# Redesigning a minibinder against a Xenorhabdus CdiI immunity protein domain

The most distinctive residue of this site is a tryptophan, held on a helix just after a glycine and an alanine. It offers a broad apolar surface, with acidic residues close by. The target is a CdiI immunity protein domain-containing protein from Xenorhabdus, and the binder is a 70-residue minibinder.

Target sequence: MIFREKYNNLYNFFGAWFPDADFEELTDEEIVISFKKVTSNAVINETLDEISLLVKDGSFPLDEIIDSTNIYFEDKADCINWLVDIQNYLRS

Starting binder sequence: MKYPGIEVRIVSRDGPYVDLPISDEKNPITIDEAIAFMEDQIKKNPDVGLLVLRVIEDGEPRAYARLVNN

The two are predicted to dock like this:
Amino acid sequence: MIFREKYNNLYNFFGAWFPDADFEELTDEEIVISFKKVTSNAVINETLDEISLLVKDGSFPLDEIIDSTNIYFEDKADCINWLVDIQNYLRS
Amino acid sequence: MKYPGIEVRIVSRDGPYVDLPISDEKNPITIDEAIAFMEDQIKKNPDVGLLVLRVIEDGEPRAYARLVNN
Repeated sequence: MIFREKYNNLYNFFGAWFPDADFEELTDEEIVISFKKVTSNAVINETLDEISLLVKDGSFPLDEIIDSTNIYFEDKADCINWLVDIQNYLRS
Repeated sequence: MKYPGIEVRIVSRDGPYVDLPISDEKNPITIDEAIAFMEDQIKKNPDVGLLVLRVIEDGEPRAYARLVNN
């Protein structure tokens, strides 16, 4: 199953909110705060659920996450650390 | 200055987004005109949560403005 189909809310969240944020030098926390302010609670909760599944995915889609966010991650562990941070910001 | 390669990313509060070209070689527009279009979209469509103004330069999108619809 391709990334967009398996992680549809994450595909939308990553692609819409992260690649263009660099022009305003927004932090990840600021991006997530903006996302939470304008996004339905159902989508926020589904996004949280998808992060939980993603960090446990045996076929971790590192390249797809890099492509969607335009963020460089050195390896899977680096990306998971970032995902945990995002998860914490979404829950706060 | 007028740009023939302007796209607006329109992001729904329900997650999905589309990229909408709003200028081309036959009808280039200014950044101010593109921002006015984005503001009109927010006015007409409460389901829009985020808009990003991009200009395609040498095949590369560059962001020029970002509007969050709180």

The tryptophan is target W17. In the starting design, binder L50 covered it, while binder V11 and Y17 lay against target A16. Binder R54 and R66 formed salt bridges with target D20 and E24, and binder R13 reached the loop around target V38 and S40. Every pose and every verdict here was computed, not measured, so whether any of these designs really binds is unknown.

Each round tried one or two mutations on the best design so far.

## Y to N at position 64

The first mutation changed Y64, on the binder's fourth strand, to asparagine. It was predicted to be neutral, and the starting design stayed in place. The tyrosine had only grazed target F23, and the asparagine did the same. With so little contact to lose, a smaller polar side chain probably had little to disturb.

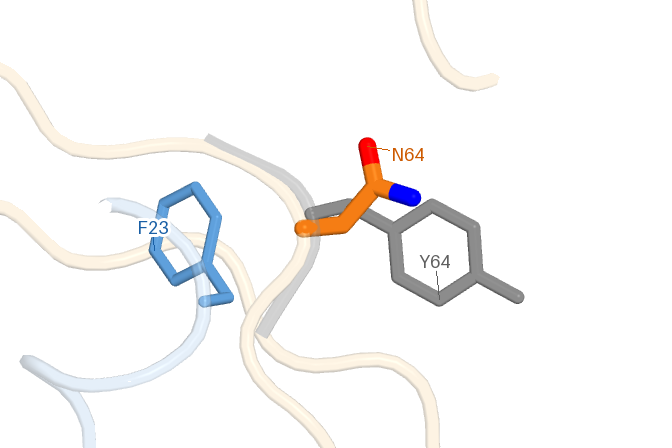
Y to N at position 64 beside target F23, with the old side chain in gray, the new one in orange and the target in blue. Only one of the repeated predictions is pictured each time, with dashes for its possible hydrogen bonds; the text follows the consensus of the predictions, so the two can differ.

## V to L at position 68

Next, V68, also on the fourth strand, became leucine. This was predicted to bind far more tightly than the starting design, and it became the best design so far. The valine had made only slight contact with target V38. The leucine packed against target W17, S34 and V38 together, and the likely reason is its larger apolar side chain.

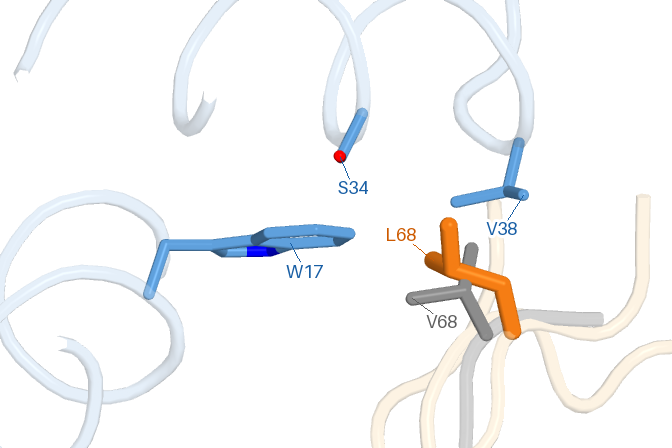
V to L at position 68, shown with target W17, S34 and V38.

## Y to F at position 17

Y17 sits on the second strand, and here it became phenylalanine. The mutation was predicted to be neutral, so the leucine design was kept. Both side chains packed on target N12, G15 and A16. The two differ only by a hydroxyl, which suggests that the aromatic ring matters more here than the polar group.

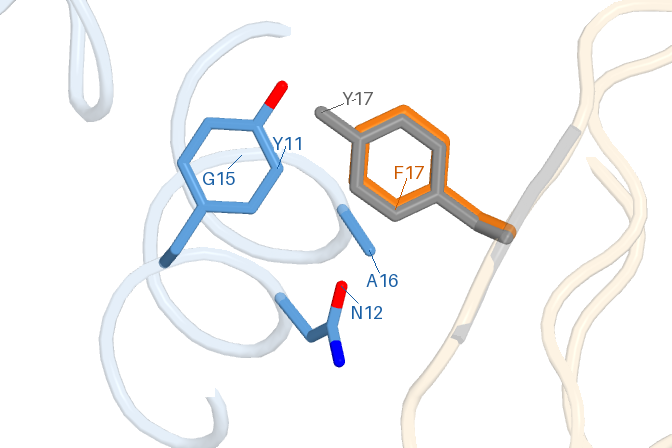
Y to F at position 17, shown with target Y11, N12, G15 and A16.

## A to W at position 63, with L to Q at position 68

This round put tryptophan at position 63 and glutamine at position 68, both on the fourth strand. The pair was predicted to bind more weakly, and it was not carried forward. A63 had packed on target D20 and F23, but the tryptophan only brushed F23. The glutamine kept target S34, adding a hydrogen bond to it, but lost W17 and V38. Binder R9 gained contacts with target A16 while V52 lost D20. This round alone cannot divide the blame between the two mutations.

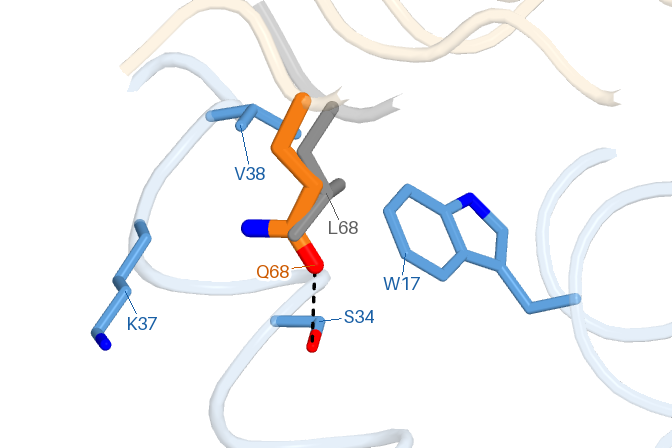
L to Q at position 68, from the double mutant, shown with target W17, S34, K37 and V38.

## K to D at position 26

K26 lies in a binder loop with no steady contact to the target, and it was changed to aspartate. The prediction was neutral, and the best design so far was unchanged. The aspartate touched nothing either. A salt bridge between binder R9 and target D20 did disappear from the model, yet the verdict hardly moved, and the contacts do not explain why.

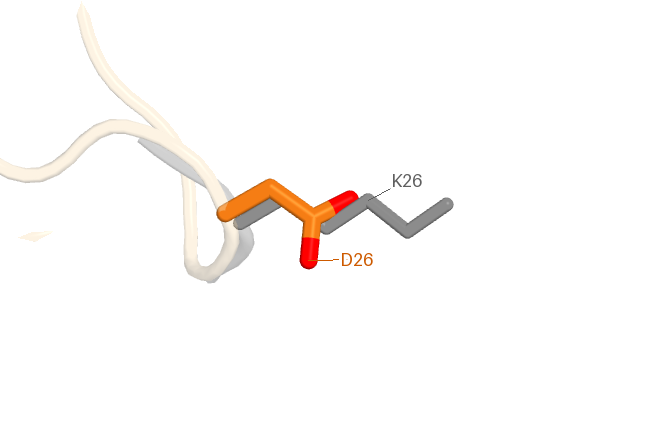
K to D at position 26, where no target residue is close enough to be drawn.

## G to E at position 49

On the third strand, G49 became glutamate. This was predicted to be strongly deleterious and was dropped. The glycine had just touched target V38. With glutamate, the model no longer settled on a trustworthy placement, so there were no new contacts to read. A plausible reason is that a long, charged side chain suits poorly a spot where glycine faced an apolar valine.

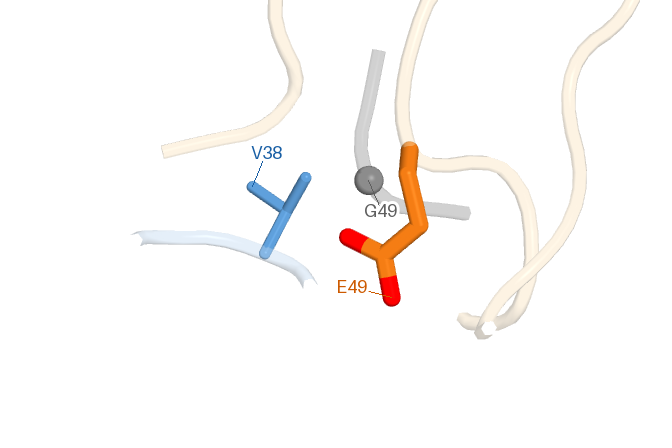
G to E at position 49, shown with target V38.

## G to Y at position 15, with V to N at position 52

Binder G15, on the second strand, became tyrosine, and V52, on the third, became asparagine. Together they were predicted to bind far more weakly, so the best design so far stood. Binder G15 had lightly touched target N12, and V52 had packed on target D20. The variant had no reliable pose. Tyrosine adds much bulk and asparagine removes an apolar side chain, but nothing here shows which change did the harm.

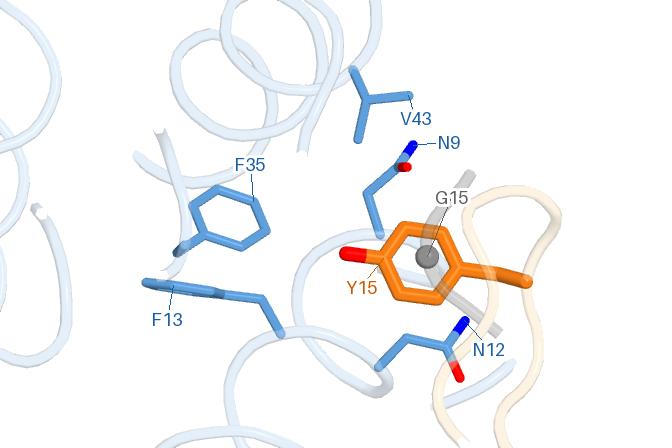
G to Y at position 15, shown with target N9, N12, F13, F35 and V43.

## R to Y at position 9, with A to V at position 63

R9, on the first strand, was changed to tyrosine, and A63 to valine. The pair was predicted to be strongly deleterious and went no further. R9 had bonded to the backbone of target G15 and formed a salt bridge with target D20, whereas the tyrosine only packed on target A16. V63 still packed on D20, and its backbone gained a hydrogen bond there, but F23 was lost. Binder L50 and V52 picked up A16 as V11 let go of it. Losing the arginine's positive charge beside D20 may have contributed, though the two mutations were never separated.

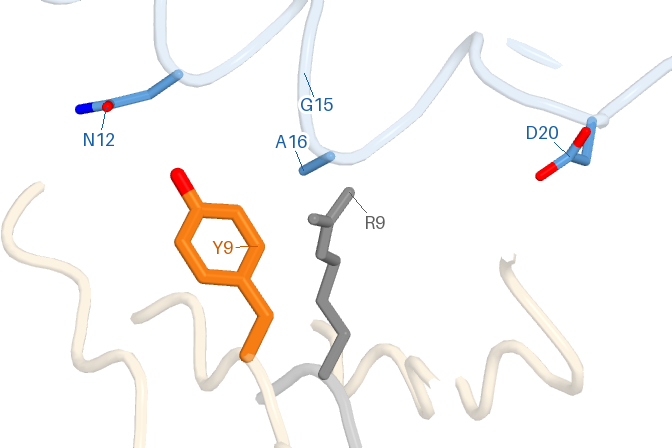
R to Y at position 9, shown with target N12, G15, A16 and D20.

## L to Q at position 68

The glutamine from the earlier pair was now tested by itself. It was predicted to bind more weakly, so leucine stayed at position 68. Glutamine hydrogen-bonded to target S34 and still packed on S34 and V38, but it gave up W17. The salt bridge between binder R9 and target D20 was also missing. A polar side chain is probably a poor substitute for an apolar one beside tryptophan, and this mutation was enough to weaken the design without the change at position 63.

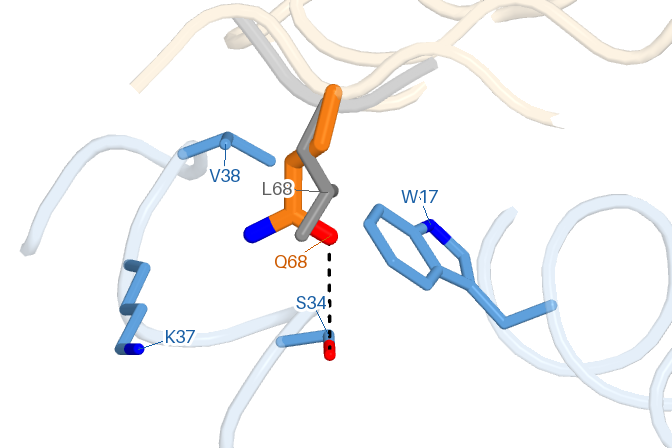
L to Q at position 68 on its own, shown with target W17, S34, K37 and V38.

## R to Y at position 54, with L to F at position 68

R54, on the third strand, became tyrosine while L68 became phenylalanine. The prediction was far weaker binding, and both were set aside. The phenylalanine kept all three of the leucine's partners, target W17, S34 and V38. The tyrosine replaced the salt bridge to target D20 with a hydrogen bond and packing. Salt bridges from binder R9 to D20 and from R66 to target E24 vanished too. The lost charge pairing is a reasonable suspect, but the phenylalanine cannot be cleared.

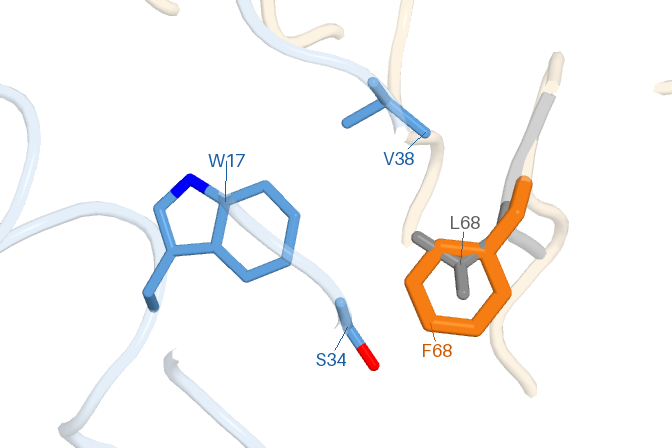
L to F at position 68, from the double mutant, shown with target W17, S34 and V38.

## R to Y at position 13, with N to D at position 70

R13 and N70 both lie in binder loops, and they became tyrosine and aspartate. Together they were predicted to bind more weakly and were not kept. R13 had packed on target V38, bonded to its backbone, and paired backbone to backbone with target S40. The tyrosine kept only packing, on V38 and T39. D70 gained a salt bridge with target K37, and binder D14 formed new hydrogen bonds to V38 and S40. Those gains evidently did not make up the difference, perhaps because tyrosine could not replace the arginine's hydrogen bonding.

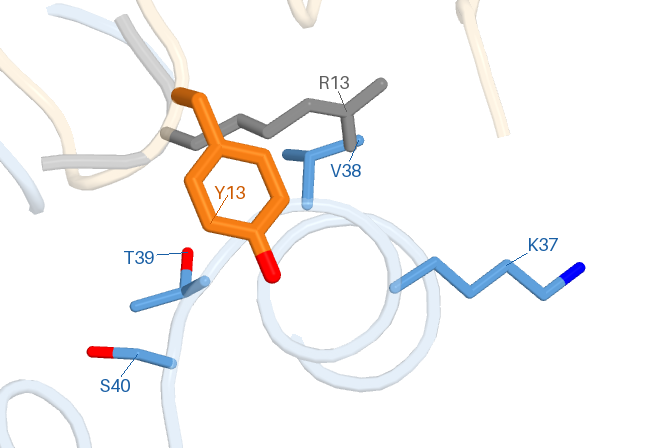
R to Y at position 13, shown with target K37, V38, T39 and S40.

## Y to D at position 17

Position 17 returned, this time with aspartate. The mutation was predicted to be strongly deleterious, and tyrosine remained. Its packing on target N12, G15 and A16 had no counterpart, because the variant gave no dependable pose. A small charged side chain cannot supply the aromatic surface that both tyrosine and phenylalanine offered.

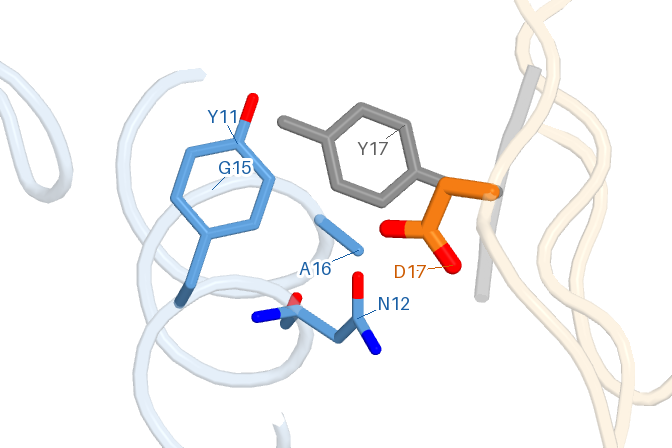
Y to D at position 17, laid onto the earlier design's pose, with target Y11, N12, G15 and A16.

## Y to P at position 64

Y64 was then changed to proline. This was predicted to bind far more weakly, and it was rejected. The tyrosine's slight touch on target F23 can hardly account for so large a drop, since asparagine had been tolerated. Proline fits badly within a strand, so the damage was more likely to the binder's own fold.

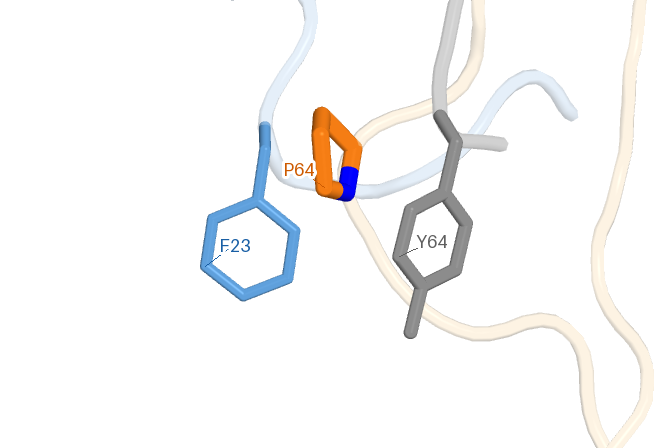
Y to P at position 64, shown with target F23.

## P to K at position 4, with N to L at position 70

Two loop residues changed here, P4 to lysine and N70 to leucine. The pair was predicted to be neutral, leaving the best design so far as it was. Position 4 had no steady target contact before or after. At position 70, leucine packed on target K37 just as asparagine had, which fits the unchanged verdict.

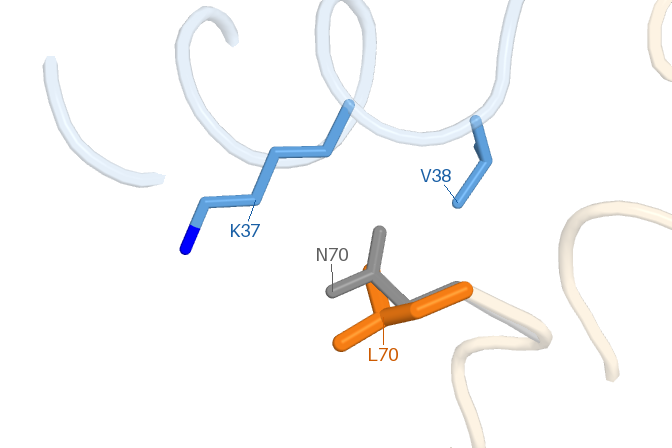
N to L at position 70, shown with target K37 and V38.

## D to W at position 14, with G to W at position 49

Tryptophan went in at both D14, in a loop, and G49, on the third strand. The double mutant was predicted to be strongly deleterious and was discarded. D14 had lightly touched target S40 and V43, and G49 had touched V38. No confident placement survived. Bulk at position 49 may again have been the trouble, as with glutamate, but the change at position 14 could have shared in it.

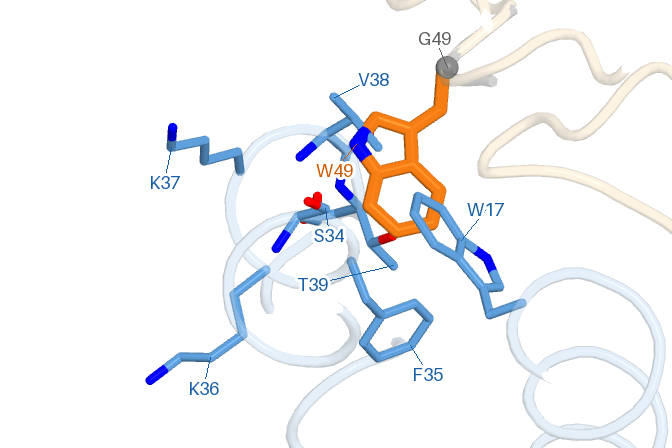
G to W at position 49, laid onto the earlier design's pose, with target W17, S34, F35, K36, K37, V38 and T39.

## D to E at position 14, with V to T at position 18

D14 became glutamate, and V18, on the second strand, became threonine. The pair was predicted to bind more tightly, and it became the best design so far. Where the aspartate had only grazed target S40 and V43, the glutamate formed a hydrogen bond to S40, perhaps helped by its longer side chain. Position 18 had no steady target contact either way, but its part in the gain was not tested separately.

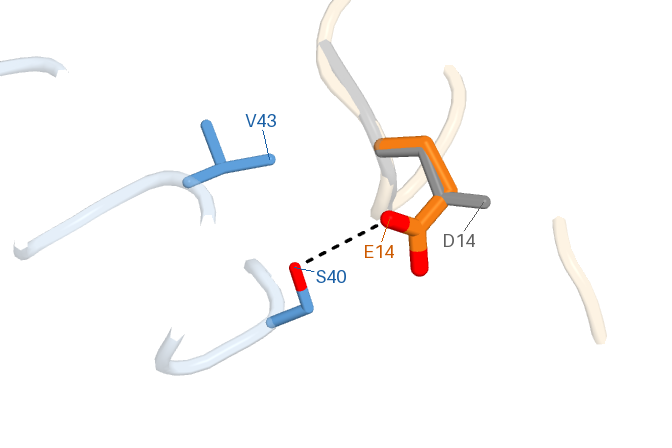
D to E at position 14, shown with target S40 and V43.

## Y to F at position 17, with Y to A at position 64

Phenylalanine came back at position 17, now with alanine at position 64. The prediction was neutral, and the best design so far held. F17 packed on the same target N12, G15 and A16, and A64 still only skimmed F23. Binder N70 gained packing on target K37 while R66 lost its packing on F23. Both results agree with the earlier rounds, where neither the hydroxyl at 17 nor the tyrosine at 64 seemed necessary.

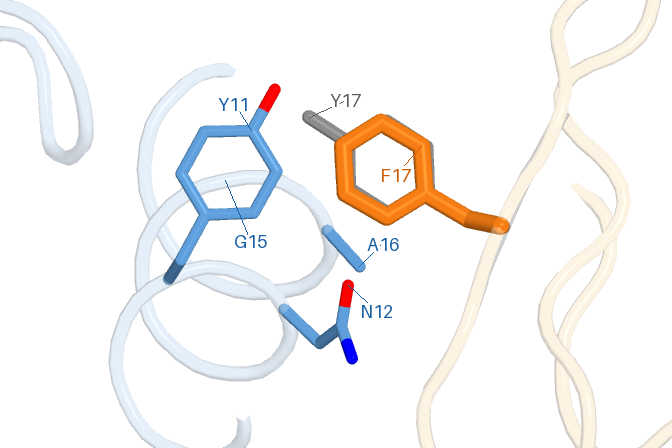
Y to F at position 17, from the double mutant, shown with target Y11, N12, G15 and A16.

## The final design

The overall best was the design carrying L68, E14 and T18, predicted to bind far more tightly than the starting one.

Final binder sequence: MKYPGIEVRIVSREGPYTDLPISDEKNPITIDEAIAFMEDQIKKNPDVGLLVLRVIEDGEPRAYARLLNN

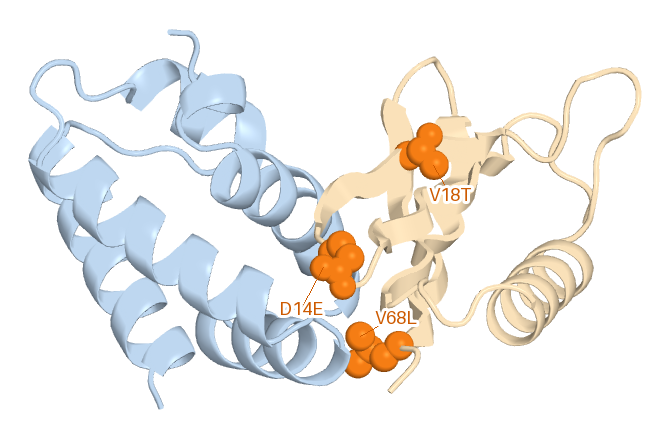
The whole final complex, with the target in pale blue, the binder in pale orange and the side chains that differ from the start as orange spheres.

## What this target wants from a binder

The predictions favor an apolar side chain at position 68, where leucine covered target W17, S34 and V38. Valine reached too little, and glutamine was weaker even by itself. Phenylalanine remains unsettled, because it was tried only alongside the loss of R54. Position 17 favors an aromatic ring against target N12, G15 and A16, with or without the hydroxyl, and aspartate should be avoided.

Around the acidic residues D20 and E24, the predictions support keeping arginine at positions 9, 54 and 66. That advice is tentative: 9 and 54 were changed only in pairs, and 66 was never changed. Arginine at 13 also looks worth keeping for the loop at V38 and S40, with the same doubt. Glutamate at 14 is favored for its hydrogen bond to S40, though it arrived together with threonine at 18.

Glycine at 49 is best left alone, since glutamate was strongly unfavorable there and tryptophan fared no better in a pair. Position 64 accepted asparagine and, in a pair, alanine, but proline should be kept out of that strand.